User: A proline set within a helix marks the binding site on this target, a bacterial hemerythrin-like domain-containing protein. I have its sequence and a starting minibinder.

Target: MNMIDSIEGRHAEMLQIISDLRAMMTMQQLKILPTAKTAHQLICELSDKMKAHIADQDAGIYPDLLVHEDAKLKSMAWGFINGQKPMRSQFDAYHQKWLKECDFNFTEEFLSDTHELFKMIEERIERETKVLVPTLRSAGMYEQSIAAH

Starting binder: MTEKQKKEREGLIKYLDYLYDYLKKNIEKVESQGELLEIAMKAFDKYAKGNEYYSKDDARDFLKDMAFAARAGDYDKVLKIVEEEKERVKS

Modelled complex:
Amino acid sequence: MNMIDSIEGRHAEMLQIISDLRAMMTMQQLKILPTAKTAHQLICELSDKMKAHIADQDAGIYPDLLVHEDAKLKSMAWGFINGQKPMRSQFDAYHQKWLKECDFNFTEEFLSDTHELFKMIEERIERETKVLVPTLRSAGMYEQSIAAH
Amino acid sequence: MTEKQKKEREGLIKYLDYLYDYLKKNIEKVESQGELLEIAMKAFDKYAKGNEYYSKDDARDFLKDMAFAARAGDYDKVLKIVEEEKERVKS
């Protein structure tokens, strides 16, 4: 499994969690306390996975791109790094508003904010799929297999 | 050592001194490994832009070491990595 396969694998994991969450994003289901607790747990897991995904890219990919002779690779890396700032802000605001108190009092506003969070994550994944990964492949980067453990 | 090499090494030392001092004062305010990379690359551009004697491999490895230490939350190690790179450049 190479670095690009790892990126795509993390994408699939996050999208599966979003799919599972969408199945329970109704006011009727969220009134059921075990369902609300499961939604809370999955949202925390999704947030943690997205943060870990970005941290892995920052440590593993972007240093390679930032020193690269091709200015387009450097510019792309800065674009993805700069895009992290609004994502962090939205995650922090969402956590403060809905997750910190563990009160599970989920409203229509919660549903709306949660769908905006999903949209933000899906848009980042789409940019990585349509821009980052093809660019890495065209540059011949990270296509060698990494030994499995 | 040529006069060009001496000047470029001095630039690298200035870059790393600036980076160390900035991070020592501000490391707790750095919100991400990506922000750490931004700080480092801006410092390099200010003091060592166009340096021919600091290889791309050295720069990459230094950035990765810092980012991995920061990901682990080990900010003392981030500062140690900068100090070690400064000593490596001096020798």

How do they meet?

Advisor: The binder's second and third helices lie across that proline, the target's P63, and its mostly helical surroundings. All structures and binding outcomes here are computed, not measured. Each mutant is compared with the parent sequence, meaning the best design so far.

User: Binder K56, in the third helix, touches target V67 and forms a salt bridge with E69. What does K56R do?

Advisor: Computed binding goes up, and R56 enters the parent sequence. Arginine touches both target residues and hydrogen-bonds to the backbone of V67, while binder M41 gains contact with target L66. Its longer reach and branched tip probably suit this end of the target helix.

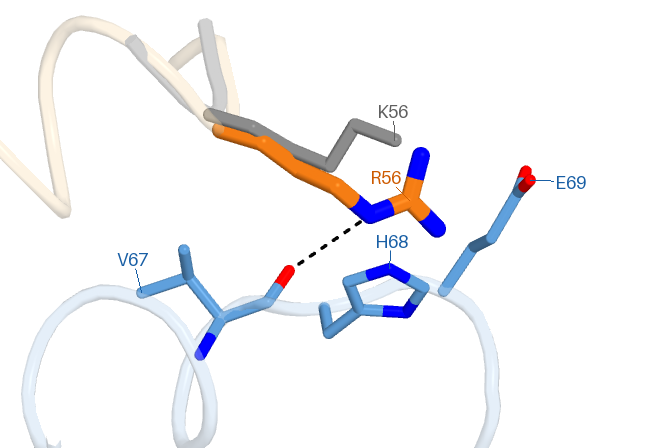
Close-up of K56R, with the old side chain gray, the new one orange, and target residues V67, H68 and E69 blue. In every panel, a dashed line is a polar contact in that particular model; the text goes by what most predictions agree on, which may be fewer bonds.

User: A helical turn along, binder R60 rests against target P63 and D64. What about R60L?

Advisor: It is predicted to be severely damaging. No reliable bound arrangement emerges, so I can only infer that leucine makes a poor neighbor for acidic D64.

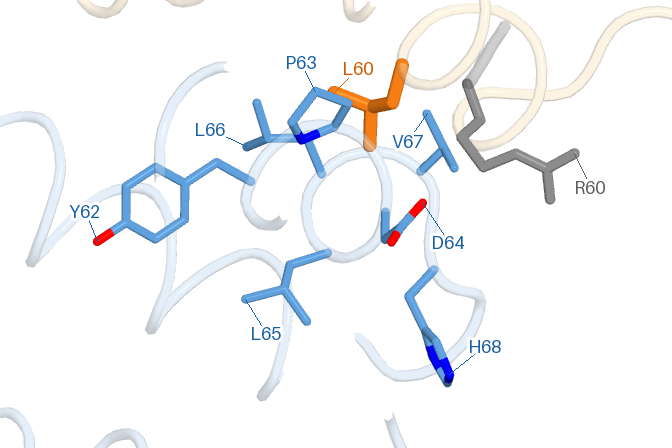
R60L laid onto the parent's pose, near target P63, D64 and V67.

User: Binder F68 lies against target A59. How does F68D fare?

Advisor: It is predicted to be tolerated, with no clear gain, so F68 stays. Aspartate only grazes A59, suggesting that the ring contributes little.

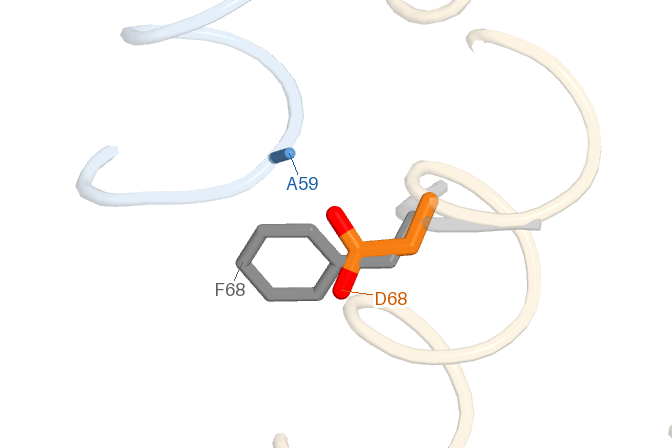
F68D beside target A59.

User: And R60E, reversing the charge that sits against target P63 and D64?

Advisor: Computed binding goes down sharply, and the binder's placement becomes uncertain. Glutamate may be repelled by D64, besides lacking whatever arginine supplies.

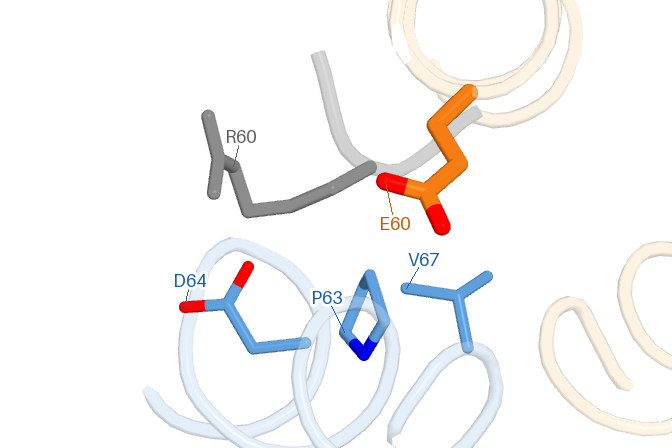
R60E with target P63, D64 and V67.

User: In the second helix, binder L37 contacts target P63 and L66. What happens with L37M?

Advisor: The prediction is a heavily damaging mutation. Methionine keeps those contacts and reaches target D58 and Y62, while binder E31 loses touch with target R88. Touching more is not fitting better: compact, branched leucine may seat the helix more precisely.

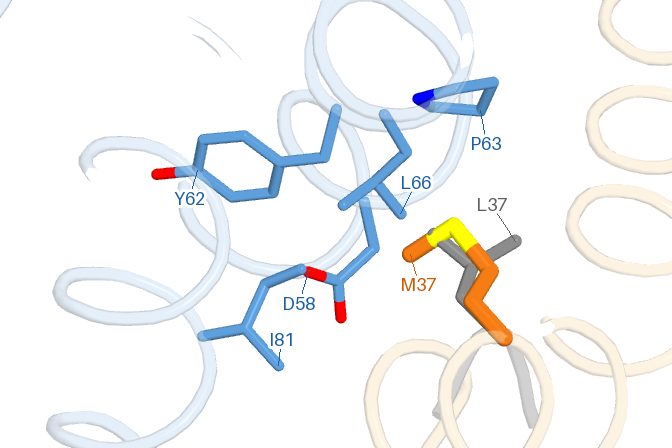
L37M among target D58, Y62, P63 and L66.

User: Binder L63 sits against the target's P63. What comes of L63I?

Advisor: Computed binding goes down steeply. Isoleucine still meets the proline, but binder R56 loses its hydrogen bond to the target backbone. Branching closer to the main chain may shift how the third helix sits.

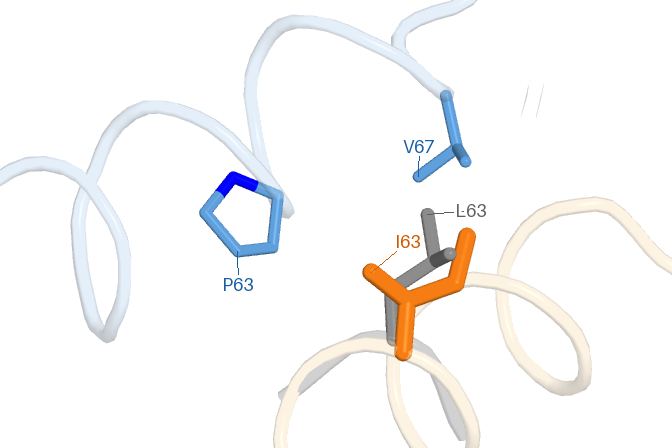
L63I with target P63 and V67.

User: Binder K64 touches target G60 and P63 and makes a salt bridge with D64. What about K64Y?

Advisor: This is predicted to be very damaging, and no dependable complex is modelled. Tyrosine cannot supply the positive charge, and its ring may be too bulky for this spot.

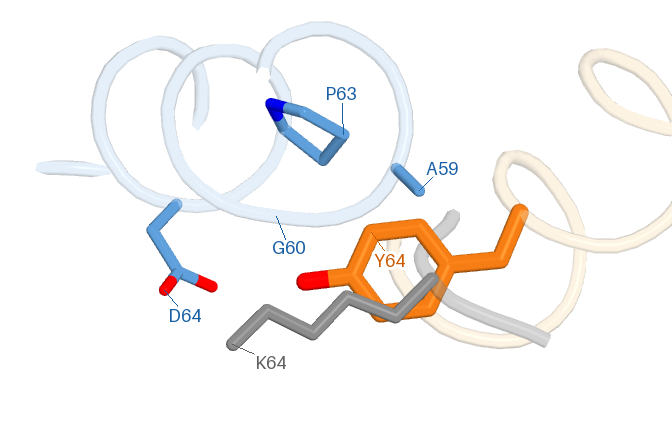
K64Y with target G60, P63 and D64.

User: The backbone of binder G34 hydrogen-bonds to target D58. How does G34E turn out?

Advisor: Computed binding goes down a long way, leaving the docking unresolved. Glycine probably lets the backbone approach D58 closely, whereas glutamate adds both bulk and a like charge.

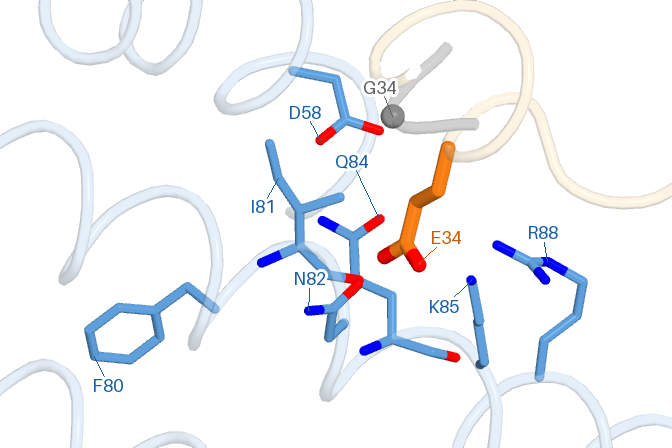
G34E laid onto the parent's pose, near target D58, I81, Q84 and K85.

User: Binder R56 touches target V67 and E69 and bonds to the V67 backbone. What does R56H do?

Advisor: It is predicted to be damaging. Histidine keeps the hydrogen bond and the E69 contact but no longer nestles against V67. The bond alone seems insufficient without a long, positive side chain.

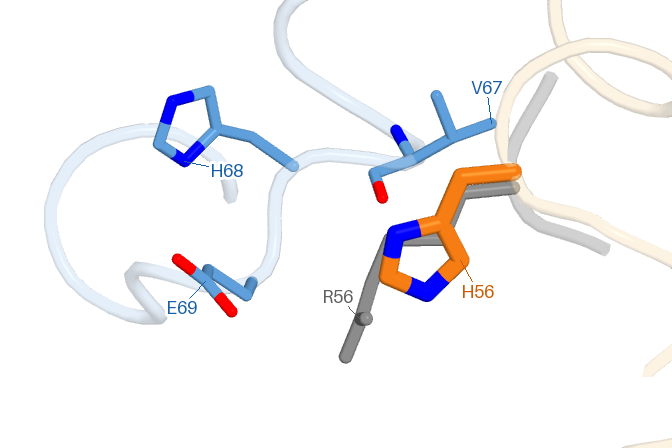
R56H with target V67, H68 and E69.

User: And R56E, for that same arginine beside target V67 and E69?

Advisor: Here computed binding goes down greatly. Glutamate touches V67 and hydrogen-bonds to the E69 backbone, and binder A59 also reaches target V67. But the new acid lies close to E69's own, and repulsion likely outweighs those contacts.

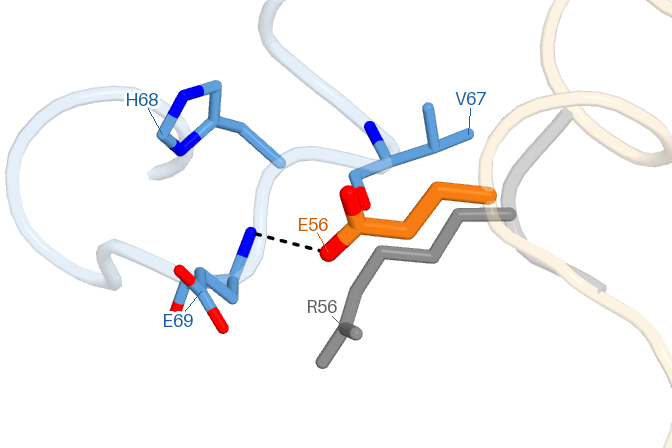
R56E with target V67, H68 and E69.

User: Binder Q33, near the start of the second helix, leans on target D58. What about Q33H?

Advisor: Computed binding goes down. Histidine still touches D58, so the contacts offer no explanation, though a rigid ring may be harder to accommodate.

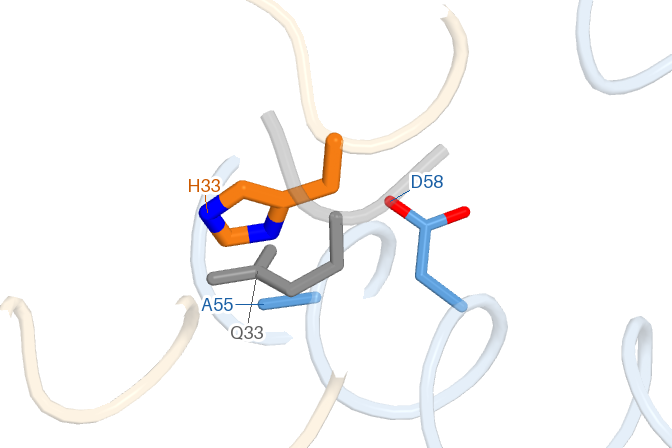
Q33H with target A55 and D58.

User: Binder E38 lies against target W78 and forms a salt bridge with K85. How does E38H fare?

Advisor: Computed binding is essentially unchanged, and the parent sequence keeps E38. Histidine stays against W78 without the bridge, while binder E31 and F68 lose contact with target R88 and A59, respectively. The lost interactions appear dispensable.

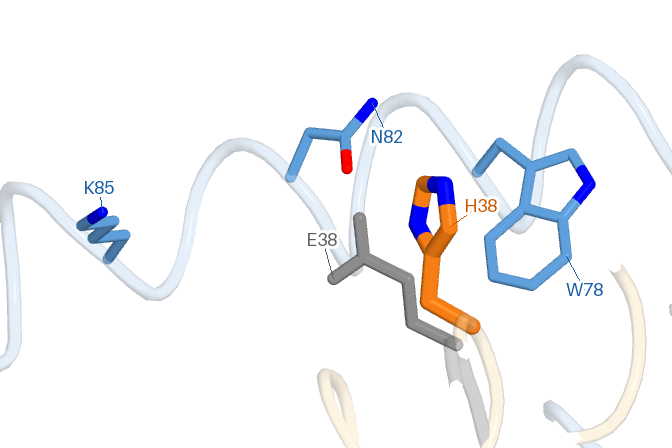
E38H with target W78, N82 and K85.

User: What if R60M puts a long, flexible side chain where arginine meets target P63 and D64?

Advisor: That is predicted to be strongly damaging, with no trustworthy placement for the binder. Length and flexibility apparently cannot substitute for arginine's charged tip.

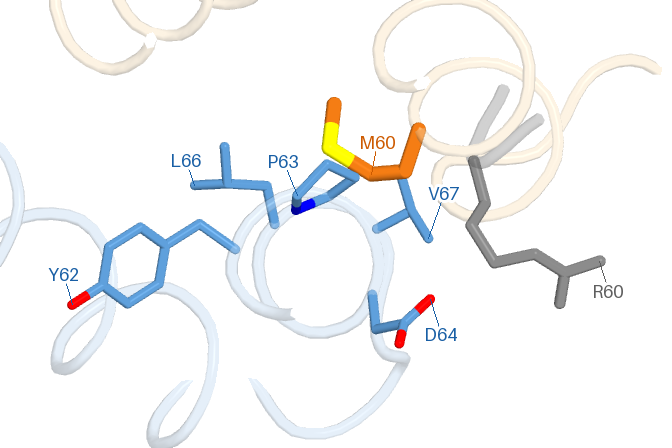
R60M laid onto the parent's pose, near target P63, D64 and V67.

User: Binder R71 touches target A55 and pairs its charge with D56. What does R71M do?

Advisor: Computed binding goes down. Methionine retains the A55 contact, and binder R60 now reaches target V67, but the salt bridge is gone, which probably accounts for the decline.

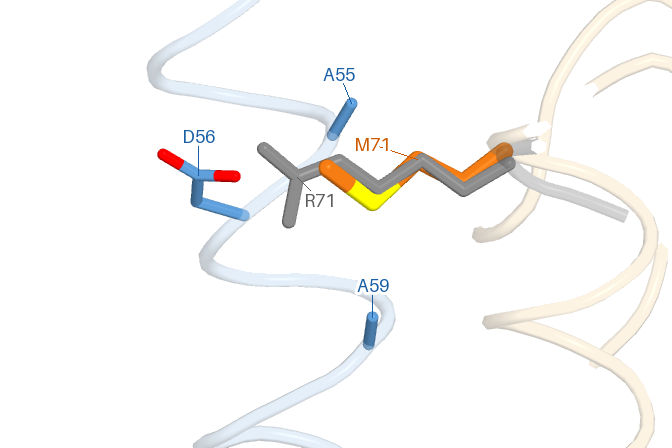
R71M with target A55, D56 and A59.

User: Does R60N, offering a polar amide in place of the arginine against target P63 and D64, change things?

Advisor: Yes, computed binding goes down drastically, and the complex is poorly defined. With leucine, glutamate, methionine and asparagine all faring badly, this position seems to need positive charge, perhaps combined with reach.

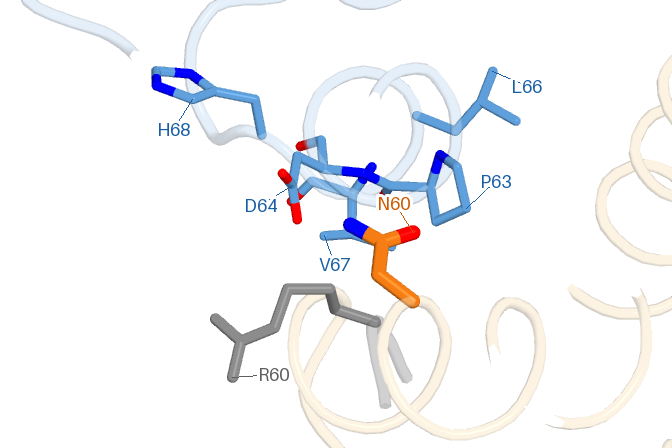
R60N laid onto the parent's pose, near target P63, D64 and V67.

User: What about L63H, at the binder leucine resting on target P63?

Advisor: The mutation is predicted to be highly damaging, and the binder settles into no convincing position. Taken with isoleucine, this suggests that the proline needs both leucine's nonpolar surface and its particular shape.

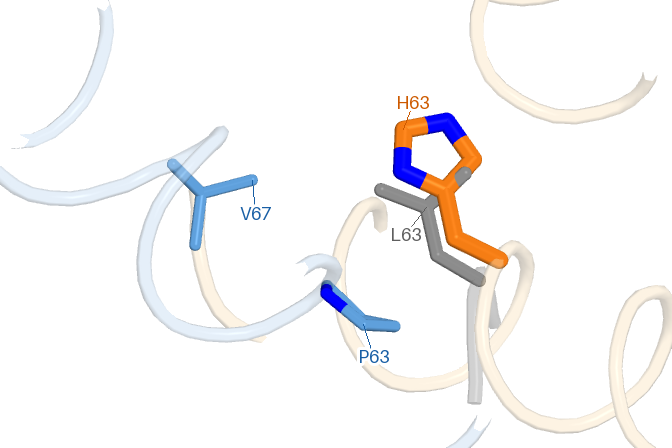
L63H with target P63 and V67.

User: Binder A67 contacts target A59. What happens with A67V?

Advisor: It is predicted to be advantageous, so valine joins R56 in the parent sequence. Its partner is still A59, and the slightly larger nonpolar side chain probably fills the space over that small residue better.

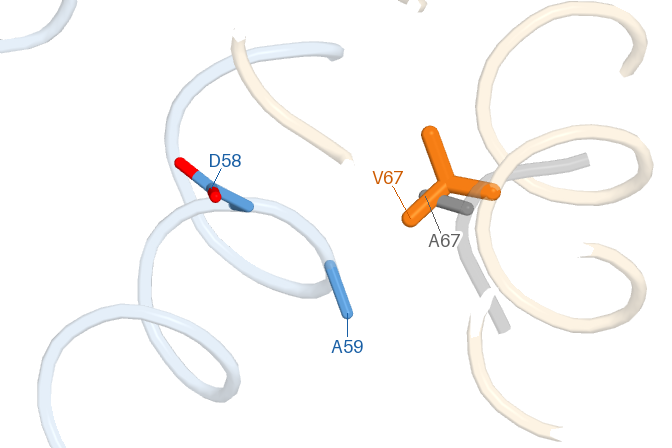
A67V with target D58 and A59.

User: And Q33G, removing the binder side chain that leans on target D58?

Advisor: Computed binding goes up substantially, and G33 is carried forward. Glycine hardly reaches D58, but binder V67 now touches it, and binder K64 gains contact with target G60. Removing bulk may let the helices settle closer, which would also fit the decline with histidine.

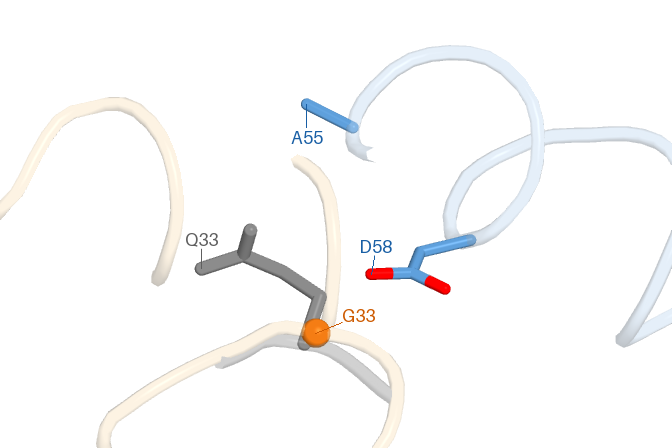
Q33G with target A55 and D58.

User: Which design is best overall?

Advisor: The one carrying Q33G+K56R+A67V. Its computed binding goes up greatly from the start, and its interface is modelled with confidence.

Final binder: MTEKQKKEREGLIKYLDYLYDYLKKNIEKVESGGELLEIAMKAFDKYAKGNEYYSRDDARDFLKDMVFAARAGDYDKVLKIVEEEKERVKS

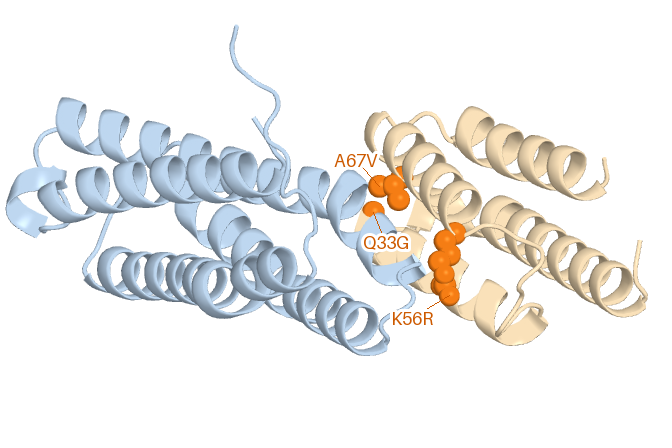
The whole final complex, with the target pale blue, the binder pale orange and the side chains that differ from the start as orange spheres.

User: So what does this target want from a binder?

Advisor: The predictions favor a closely fitted nonpolar center, with leucines at binder positions 37 and 63 against target P63, and valine at 67 over target A59. Around it they favor long, positive side chains facing the target's acids: binder R56 by E69, R60 and K64 by D64, and R71 by D56. Near target D58 they favor glycine at binder positions 33 and 34, leaving room for the backbone hydrogen bond from G34.

Binder positions 38 and 68 look more forgiving, though each has only one substitution to judge by. The things to avoid are bulk beside target D58, acids facing its acidic residues, removal of those positive charges, and even conservative replacements of the two central leucines.